Target, a DUF1902 domain-containing protein from Sphingomonadaceae (possibly one domain of a longer chain): MAAFRICFFNEIPDSTGHDHHCCQRSIEILEAADVEEAIALAIREFEELEKIARWDLHAHTYECAPLDMDI

Starting antibody Fv: VH: QVQLKQSGAELVRPGASVKLSCKASGYTFTINDMNWLKKRPGQGLEWIARIFLLNGRVYYNENFKDKATLTAEKSSSNVYMQLSSLTSEDSAVYFCAREPFYGGGGSTYYLDVWGTGTTVTVSS VL: DIVMTQSQKFMSTSGGDRVSITCKTSQNVEQFLAWFQQKPGQSPKLLIYSASKRNTGVSDRFTGSGSGTEFIFTISYAQSEDLADYFCHQYVQNHETFGAGTKLELK

Predicted structure:
Amino acid sequence: MAAFRICFFNEIPDSTGHDHHCCQRSIEILEAADVEEAIALAIREFEELEKIARWDLHAHTYECAPLDMDI
Amino acid sequence: QVQLKQSGAELVRPGASVKLSCKASGYTFTINDMNWLKKRPGQGLEWIARIFLLNGRVYYNENFKDKATLTAEKSSSNVYMQLSSLTSEDSAVYFCAREPFYGGGGSTYYLDVWGTGTTVTVSS
Amino acid sequence: DIVMTQSQKFMSTSGGDRVSITCKTSQNVEQFLAWFQQKPGQSPKLLIYSASKRNTGVSDRFTGSGSGTEFIFTISYAQSEDLADYFCHQYVQNHETFGAGTKLELK
């Protein structure tokens, strides 16, 4: 089991028309067998927290990284 | 090969219960949602319920919450649907169908692989 | 519940012609709309998802278009193997719903 952080991003244009890759919400999954399990859990948590049925109505993309818990 | 194999046809009496099975193979069973659907002749498909296998959460169609119960057995890659208090209106073909999961992003909530179907006939 | 209306219950083809089937939705479903083919005694087969994307292995004779509340499914060159029921499906919300279907028949 490993820990992961999943960030859900939107692309937000600034006043000059350049897009910014903005984290809408970060979700930590503390125990998952692999990255795929962590992403699946995080998607459902994102939907529950945002009170939505489909994550990609409310975010462009997500990114998953291992979460370093201890030394 | 991704496959969903369903249990065989059921002939049952009114008032009885039946438990239908759907066995998954060829993919990682637990990260995909599994759905059950009802098809009667001359009618459109009806969505019954969905189970998220990682945490066991089930979402029911309100019209079926007192009729259907979904369970899963992760070790055997089986999903089950029990139908209770059967009437002639429950006579139908029942399908299981999965939602895909791909770790590359994008929406994956559509039903890409369907089971073979189980015919339930309720007769006196 | 989101009502899915396929106004054409039956469509006829002589073979080789273009067939278009419509689906109207009672609420905005964005692009979360799928099209299925079902032949007698068989399971439904996914043809189109996200309104216009073909599923793996699906012939480019099958196309989908539209968004929001009005969608069109087209067979560009109908063949005898295309005789089946065709239905739309919305998956924008947890309670998913289906059109009643359009049966494609020989004229």
């Amino acid at each position: 089991m490993a820990a992961f952080r999943i960030c859900f991003f939107n692309e937000i244009p600034d006043s000059t028309g350049h897009d910014h890759h903005c984290c809408q919400r970060s979700i930590e999954i503390l125990e998952a067998a692999d990255v795929e399990e962590a992403i699946a859990l995080a998607i459902r948590e994102f939907e529950e927290l945002e009170k939505i049925a489909r994550w990609d109505l409310h975010a462009h993309t997500y990114e998953c990284a291992p979460l370093d818990m201890d030394i | 090969q991704v496959q969903l194999k369903q249990s065989g046809a059921e002939l049952v009496r009114p008032g009885a219960s039946v438990k239908l099975s759907c066995k998954a193979s060829g993919y990682t069973f637990t990260i995909n949602d599994m759905n059950w659907l009802k098809k009667r002749p001359g009618q459109g498909l009806e969505w019954i319920a969905r189970i998220f296998l990682l945490n066991g959460r089930v979402y029911y169609n309100e019209n079926f919450k007192d009729k259907a119960t979904l369970t899963a057995e992760k070790s055997s890659s089986n999903v089950y649907m029990q139908l209770s208090s059967l009437t002639s209106e429950d006579s139908a073909v029942y399908f299981c169908a999965r939602e895909p999961f791909y770790g590359g992003g994008g929406s994956t909530y559509y039903l890409d692989v369907w089971g073979t179907g189980t015919t339930v006939t309720v007769s006196s | 519940d989101i009502v899915m209306t396929q106004s054409q219950k039956f469509m006829s083809t002589s073979g080789g012609d273009r067939v278009s089937i419509t689906c109207k939705t009672s609420q905005n479903v964005e692009q979360f709309l799928a099209w299925f083919q079902q032949k007698p005694g068989q399971s439904p087969k996914l043809l189109i998802y996200s309104a216009s994307k073909r599923n793996t292995g699906v012939s480019d004779r099958f196309t989908g278009s539209g968004s929001g509340t009005e969608f069109i499914f087209t067979i560009s060159y109908a063949q005898s193997e295309d005789l089946a029921d065709y239905f739309c499906h919305q998956y924008v919300q947890n309670h998913e719903t289906f059109g009643a279907g359009t049966k494609l028949e020989l004229k």

The site has a helical part, made of target residues E36, E37, I39, A40, L41, I43, R44, E47 and E48. It also takes in the strand residue Y62 and the loop residues D34, A53, R54, W55, D56 and L57, so it mixes charged and hydrophobic side chains. Binder residues are marked VH or VL, and each chain is numbered sequentially, not by an antibody numbering scheme.

All structures and binding outcomes here are computed predictions, not measurements. Each round edits the best design so far and is compared with it. The starting design has no reliable pose on the target, so no contacts can be assigned to it.

Round 1 makes the edit VL Q93T in CDR-L3. Predicted binding is about the same. The shorter polar side chain leaves the placement of the Fv unresolved, and the edit is dropped.

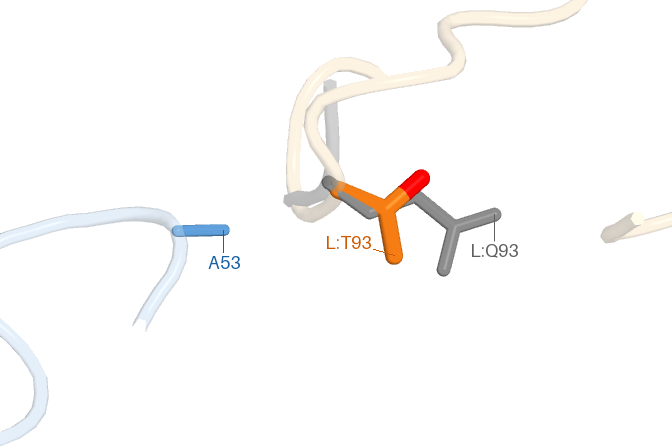
VL Q93T near target A53, with the old side chain in gray, the new one in orange and the target in blue. The close-ups each come from a single predicted structure, whose polar contacts are dashed; the text goes by what most predictions agree on, which may be fewer bonds.

Round 2 combines VH S107H in CDR-H3 with VL E96Y in CDR-L3, where neither original residue has a known partner. The variant ranks lower and is discarded. Both edits bring in rings, but without a dependable pose there are no contacts to explain the drop.

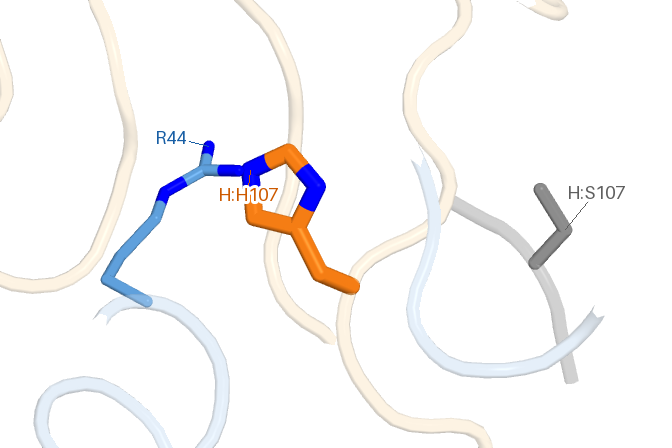
VH S107H near target R44, with the old binder laid onto the new pose.

Round 3 tries VH F101I in CDR-H3 with VL E96L, again with no contacts to go on. Predicted binding is essentially unchanged. Exchanging a ring and an acid for aliphatic side chains does not settle the pose, and neither edit is kept.

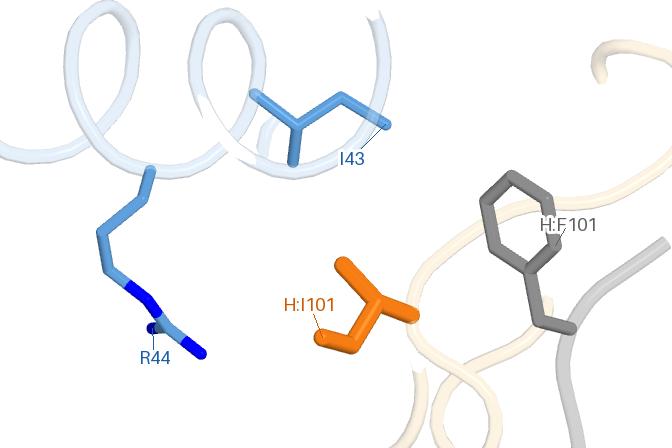
VH F101I near target I43 and R44, with the old binder laid onto the new pose.

Round 4 makes VH Y102M, replacing a CDR-H3 tyrosine that has no assigned contacts. The design ranks about level. With the flexible methionine the pose is still uncertain, so the tyrosine stays.

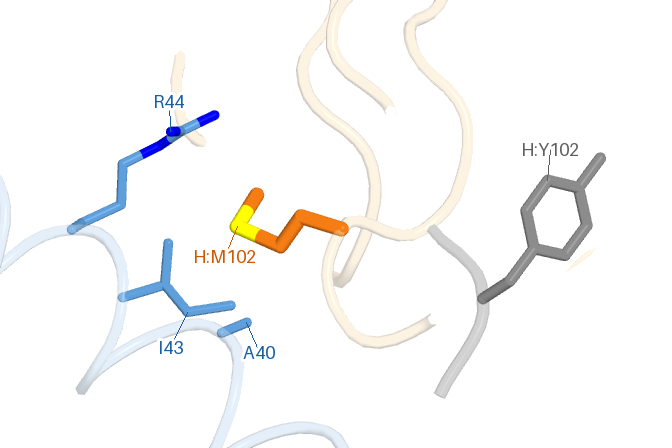
VH Y102M near target A40, I43 and R44, with the old binder laid onto the new pose.

Round 5 tests VH Y109S, at another CDR-H3 tyrosine with no known partner. Predicted binding hardly moves, and the edit is dropped. Since neither version docks convincingly, the tie says little about what this ring could do in a formed interface.

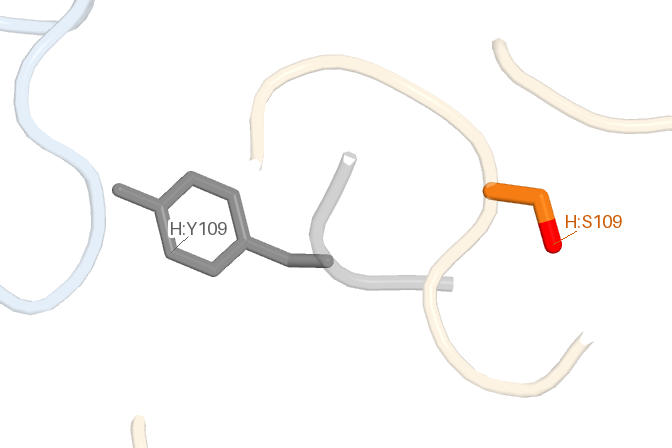
VH Y109S, with the old binder laid onto the new pose and no target residue near enough to draw.

Round 6 makes VH G103V, at the first of a run of glycines in CDR-H3, which likewise has no assigned contacts. The edit is predicted to improve binding greatly, and this becomes the best design so far. The Fv now has a defined pose, with VH V103 resting against target E36 and I39. Valine probably helps by offering a small hydrophobic surface to the helix, and its branched side chain may also restrain a very flexible loop.

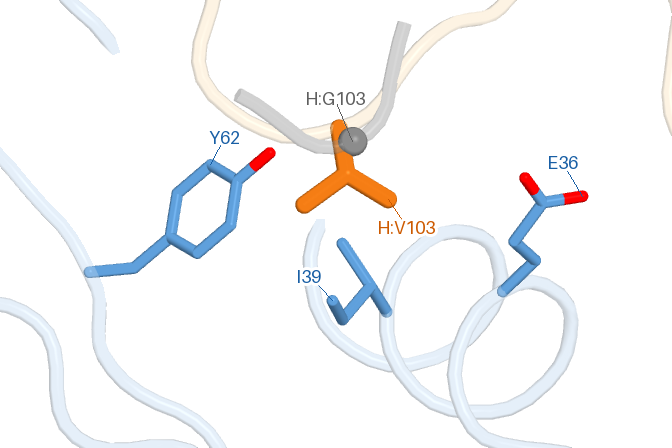
VH G103V with target E36, I39 and Y62.

Round 7 combines VH F101P, VH S107G and VL Q93T. VH F101 lies against target E36, I39 and A40. VH S107 touches target R54 and hydrogen-bonds to target D56 through both side chain and backbone, while the backbone of VL Q93 bonds to target R54. Predicted binding is much weaker, and the edits are discarded. The pose is no longer reliable. Losing an aromatic ring and a hydroxyl while changing the flexibility of CDR-H3 could account for this, though no single edit can be blamed.

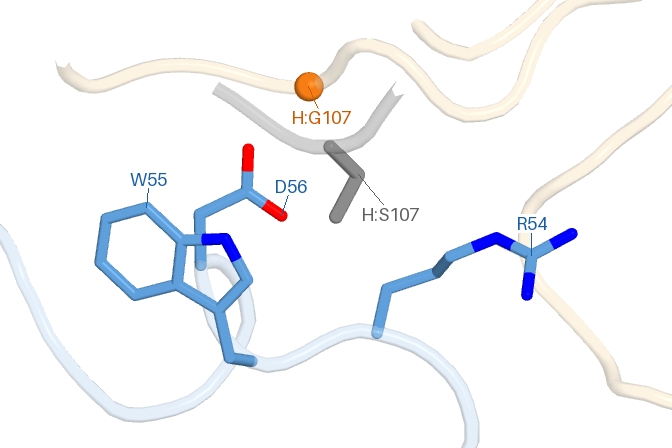
VH S107G with target R54, W55 and D56.

Round 8 makes VH L54P and VH R57E in CDR-H2, together with VH F101Y. VH L54 packs against target E37 and L41, VH R57 forms a salt bridge with target E48, and VH F101 covers target E36, I39 and A40. The variant ranks far lower and is not kept. It has no convincing pose, and each edit is a plausible cause. Proline may distort the loop, glutamate would face another acid, and tyrosine adds a hydroxyl at a largely nonpolar contact.

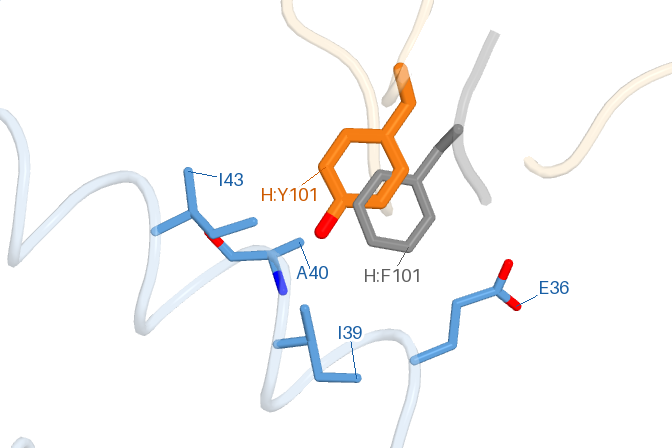
VH F101Y with target E36, I39, A40 and I43.

Round 9 brings together VH Y102L, VH G105F and VL E96R. VH Y102 only grazes target Y62, VH G105 lightly touches target W55 and Y62, and VL E96 forms a salt bridge with target R54. Predicted binding is stronger, and all three edits carry forward. VH F105 packs against target W55 and makes a backbone hydrogen bond to target Y62, while VH L102 and VL R96 have no lasting target contact.

The surrounding contacts shift as well. VH S107 now touches target I43 and bonds to target R44, VH V103 leaves target I39, and VH G104 loses its backbone bond to target Y62. The positive charge of VH R50 now lies near target R44 instead of R54. The new aromatic contact and the resettled loop may outweigh the lost salt bridge, but the edits are not tested separately.

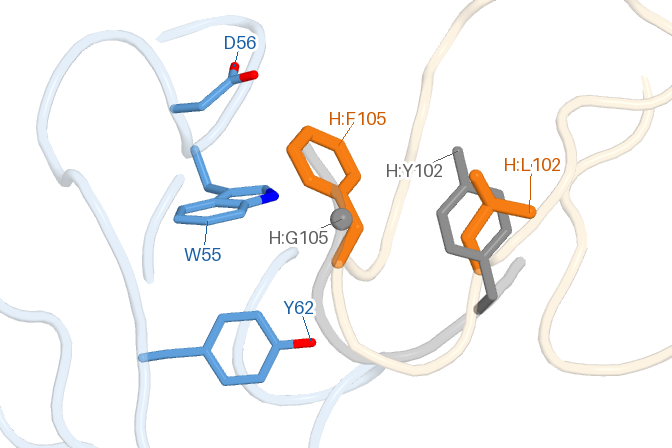
VH G105F and VH Y102L with target W55, D56 and Y62.

Round 10 makes VL F32Y in CDR-L1, where the phenylalanine sits against target R54 and L57. The design ranks about the same, and the edit is dropped. Tyrosine keeps the contact with target R54 but not with L57, which suggests that the ring lying along the arginine is the useful part.

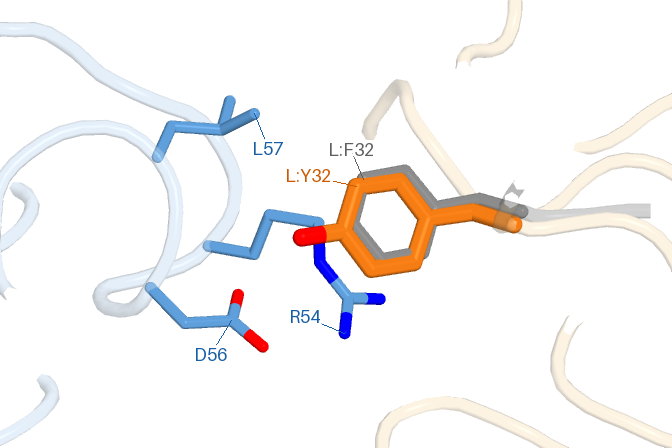
VL F32Y with target R54, D56 and L57.

Round 11 tries VH L54Y, VH T108S and VH Y109L. VH L54 contacts target E37 and L41, and VH T108 just brushes target R54. VH Y109 packs against target E47, R54 and W55, with hydrogen bonds to E47 and the backbone of W55. The set is predicted to impair binding severely and is discarded. No dependable pose remains. Leucine cannot make the tyrosine's side-chain hydrogen bonds, a likely cost, although a bulky ring at VH 54 could also crowd the helix.

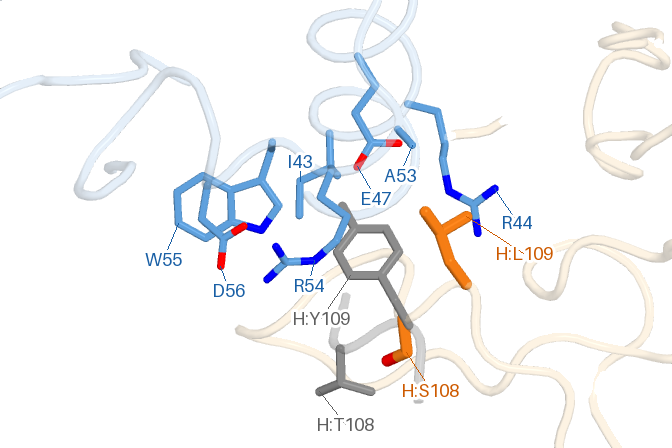
VH Y109L and VH T108S with target I43, R44, E47, R54 and W55.

Round 12 makes VH D33N in CDR-H1, where the aspartate forms a salt bridge with target R44. Predicted binding is far weaker, so the aspartate stays. Asparagine makes only slight contact with target R44, and VH F52 loses its packing against target L41. VH S107 gains a backbone bond to target W55 and VH R50 is no longer close to target R44, but these changes do not compensate. Asparagine is nearly the same shape as aspartate, so this lone edit points to the negative charge as what matters.

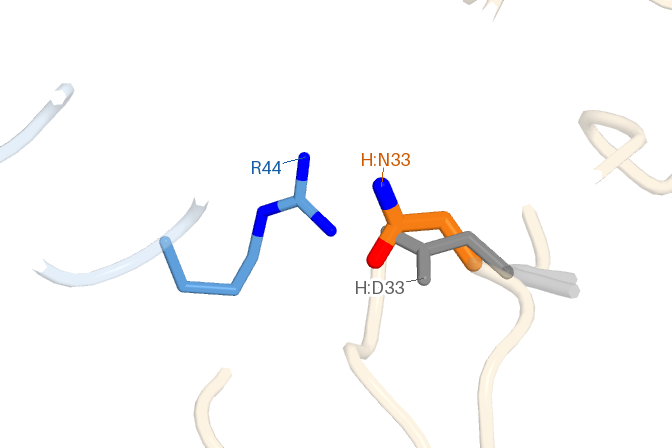
VH D33N with target R44.

Round 13 pairs VH R57K with VL F32Y. VH R57 is salt-bridged to target E48, and VL F32 rests on target R54 and L57. Predicted binding is little changed, and neither edit is kept. The lysine scarcely reaches target E48, while the tyrosine contacts target R54 and D56 and hydrogen-bonds to D56. Either the salt bridge is worth little or the new hydrogen bond offsets its loss.

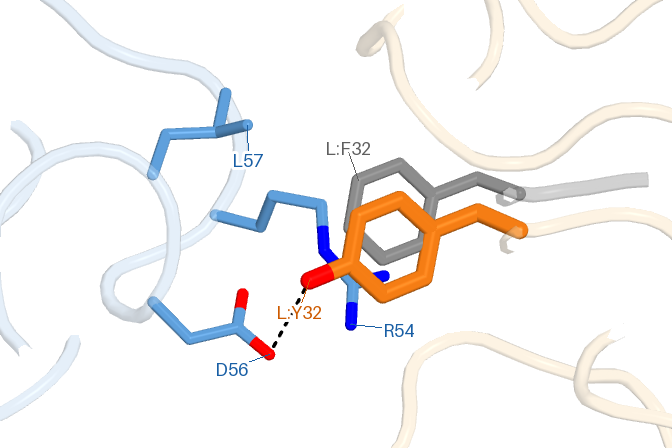
VL F32Y with target R54, D56 and L57.

Round 14 makes VL V92P in CDR-L3, at a valine in only glancing contact with target A53, R54 and L57. The variant ranks much lower and is discarded. The pose becomes unreliable, which the loss of such light contacts hardly explains. More likely, proline distorts the CDR-L3 backbone beside the target's loop.

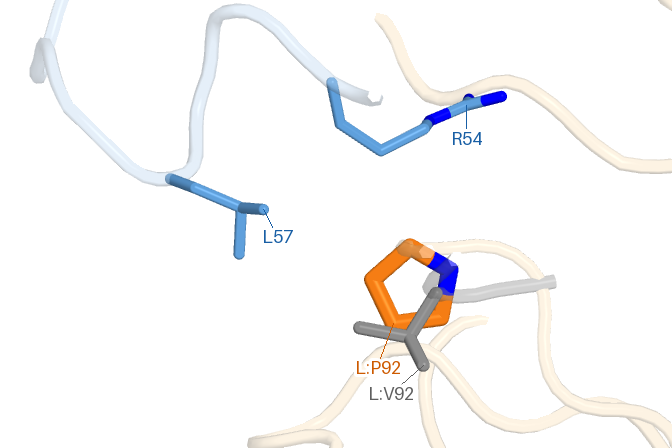
VL V92P with target R54 and L57.

Round 15 combines VH T28R in CDR-H1 with VH L102Y, which restores the original tyrosine. Neither VH T28 nor VH L102 has a persistent target contact. The pair is predicted to improve binding and gives the new best design so far. VH R28 forms salt bridges with target D34, E36 and E37, and VH Y102 lightly touches target Y62. VH V103 gains packing against target E36 and a backbone bond to target Y62, and VL F32 gains contact with target D56. A long, positive side chain suits this acidic cluster and is the likeliest source of the gain, but the tyrosine may also help position CDR-H3.

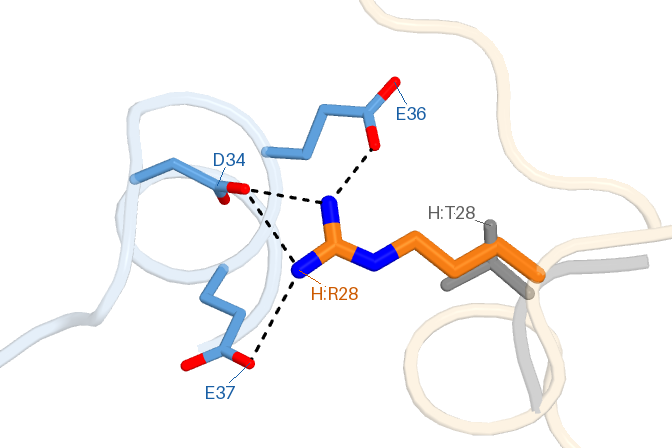
VH T28R with target D34, E36 and E37.

Round 16 tests VH L54P, VH Y109I and VL F32W. VH L54 lies against target E37 and L41, VH Y109 packs and hydrogen-bonds among target E47, R54 and W55, and VL F32 touches target R54 and D56. Predicted binding is much weaker, and the edits are dropped. The Fv loses its defined pose. As in round 11, VH L54 and VH Y109 are replaced together, so their contributions cannot be separated, and the larger tryptophan may add strain of its own.

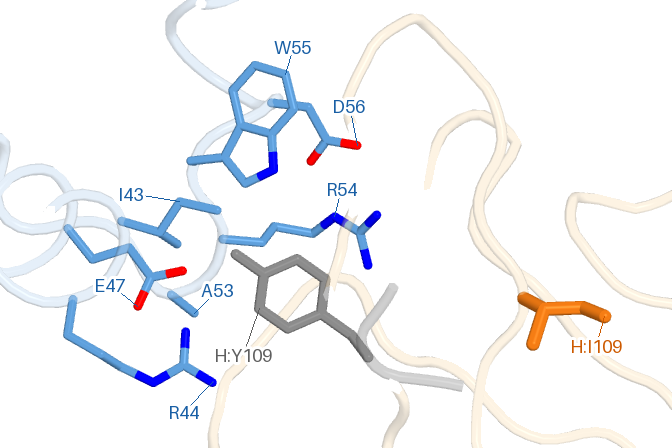
VH Y109I with target E47, R54, W55 and neighboring residues, the variant laid onto the earlier design's pose.

Round 17 makes VH L54M and VL V92T. The leucine packs against target E37 and L41, and the valine skims target A53, R54 and L57. The variant ranks lower and is not kept. Both new residues touch the same partners as before, so the contacts do not explain the decline. Methionine's flexibility or threonine's polarity may make for a poorer fit.

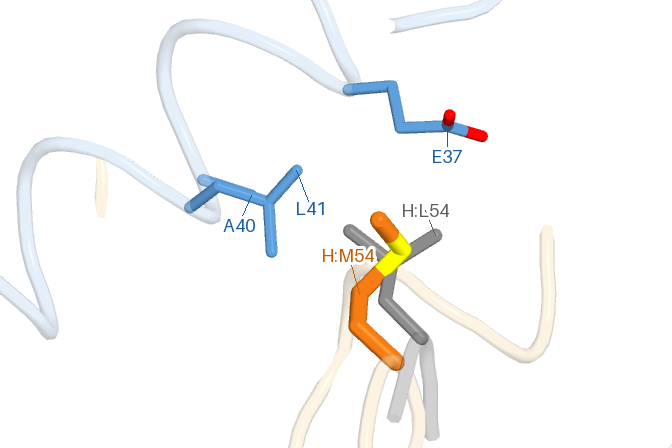
VH L54M with target E37, A40 and L41.

The best design overall comes from round 15 and differs from the start by VH T28R, VH G103V, VH G105F and VL E96R. Its predicted binding is far stronger than the starting design's, and its modelled interface is moderately confident.

Final design: VH: QVQLKQSGAELVRPGASVKLSCKASGYRFTINDMNWLKKRPGQGLEWIARIFLLNGRVYYNENFKDKATLTAEKSSSNVYMQLSSLTSEDSAVYFCAREPFYVGFGSTYYLDVWGTGTTVTVSS VL: DIVMTQSQKFMSTSGGDRVSITCKTSQNVEQFLAWFQQKPGQSPKLLIYSASKRNTGVSDRFTGSGSGTEFIFTISYAQSEDLADYFCHQYVQNHRTFGAGTKLELK

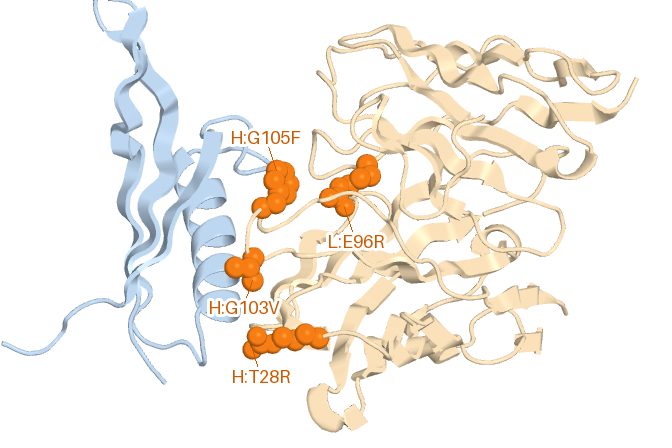
The whole final complex, with the target in pale blue, the binder in pale orange and side chains that differ from the start as orange spheres.

Against this target, the predictions favor matched charges along the helix. The clearest case is an acid at VH 33 facing target R44, even with the like-charged VH R50 nearby. Arginine at VH 28 suits target D34, E36 and E37, while the evidence for VH R57 opposite target E48 is weaker. Between these charges, the hydrophobic side chains of VH I31, F52, L54 and F101 cover the helix around target I39, A40 and L41.

In CDR-H3, the predictions favor valine over glycine at VH 103. The backbones of VH V103, F105 and G106 hydrogen-bond to target Y62, and the small, polar VH S107 fits by target I43 and R44. VH F105 arrives in a favorable set of edits, though its packing against target W55 does not persist in the final model. VH Y109 offers both ring and hydroxyl where target E47, R54 and W55 meet. Target R54 is also flanked by VL Y91 and by VL 32, where phenylalanine and tyrosine do about equally well, and VL N94 touches target A53.

The predictions argue most directly against neutralizing VH D33 or placing proline at VL 92. Once a pose exists, every variant that replaces VH L54, F101 or Y109 also ranks lower. Those edits always come with others, so keeping these residues is the cautious reading rather than a demonstrated requirement.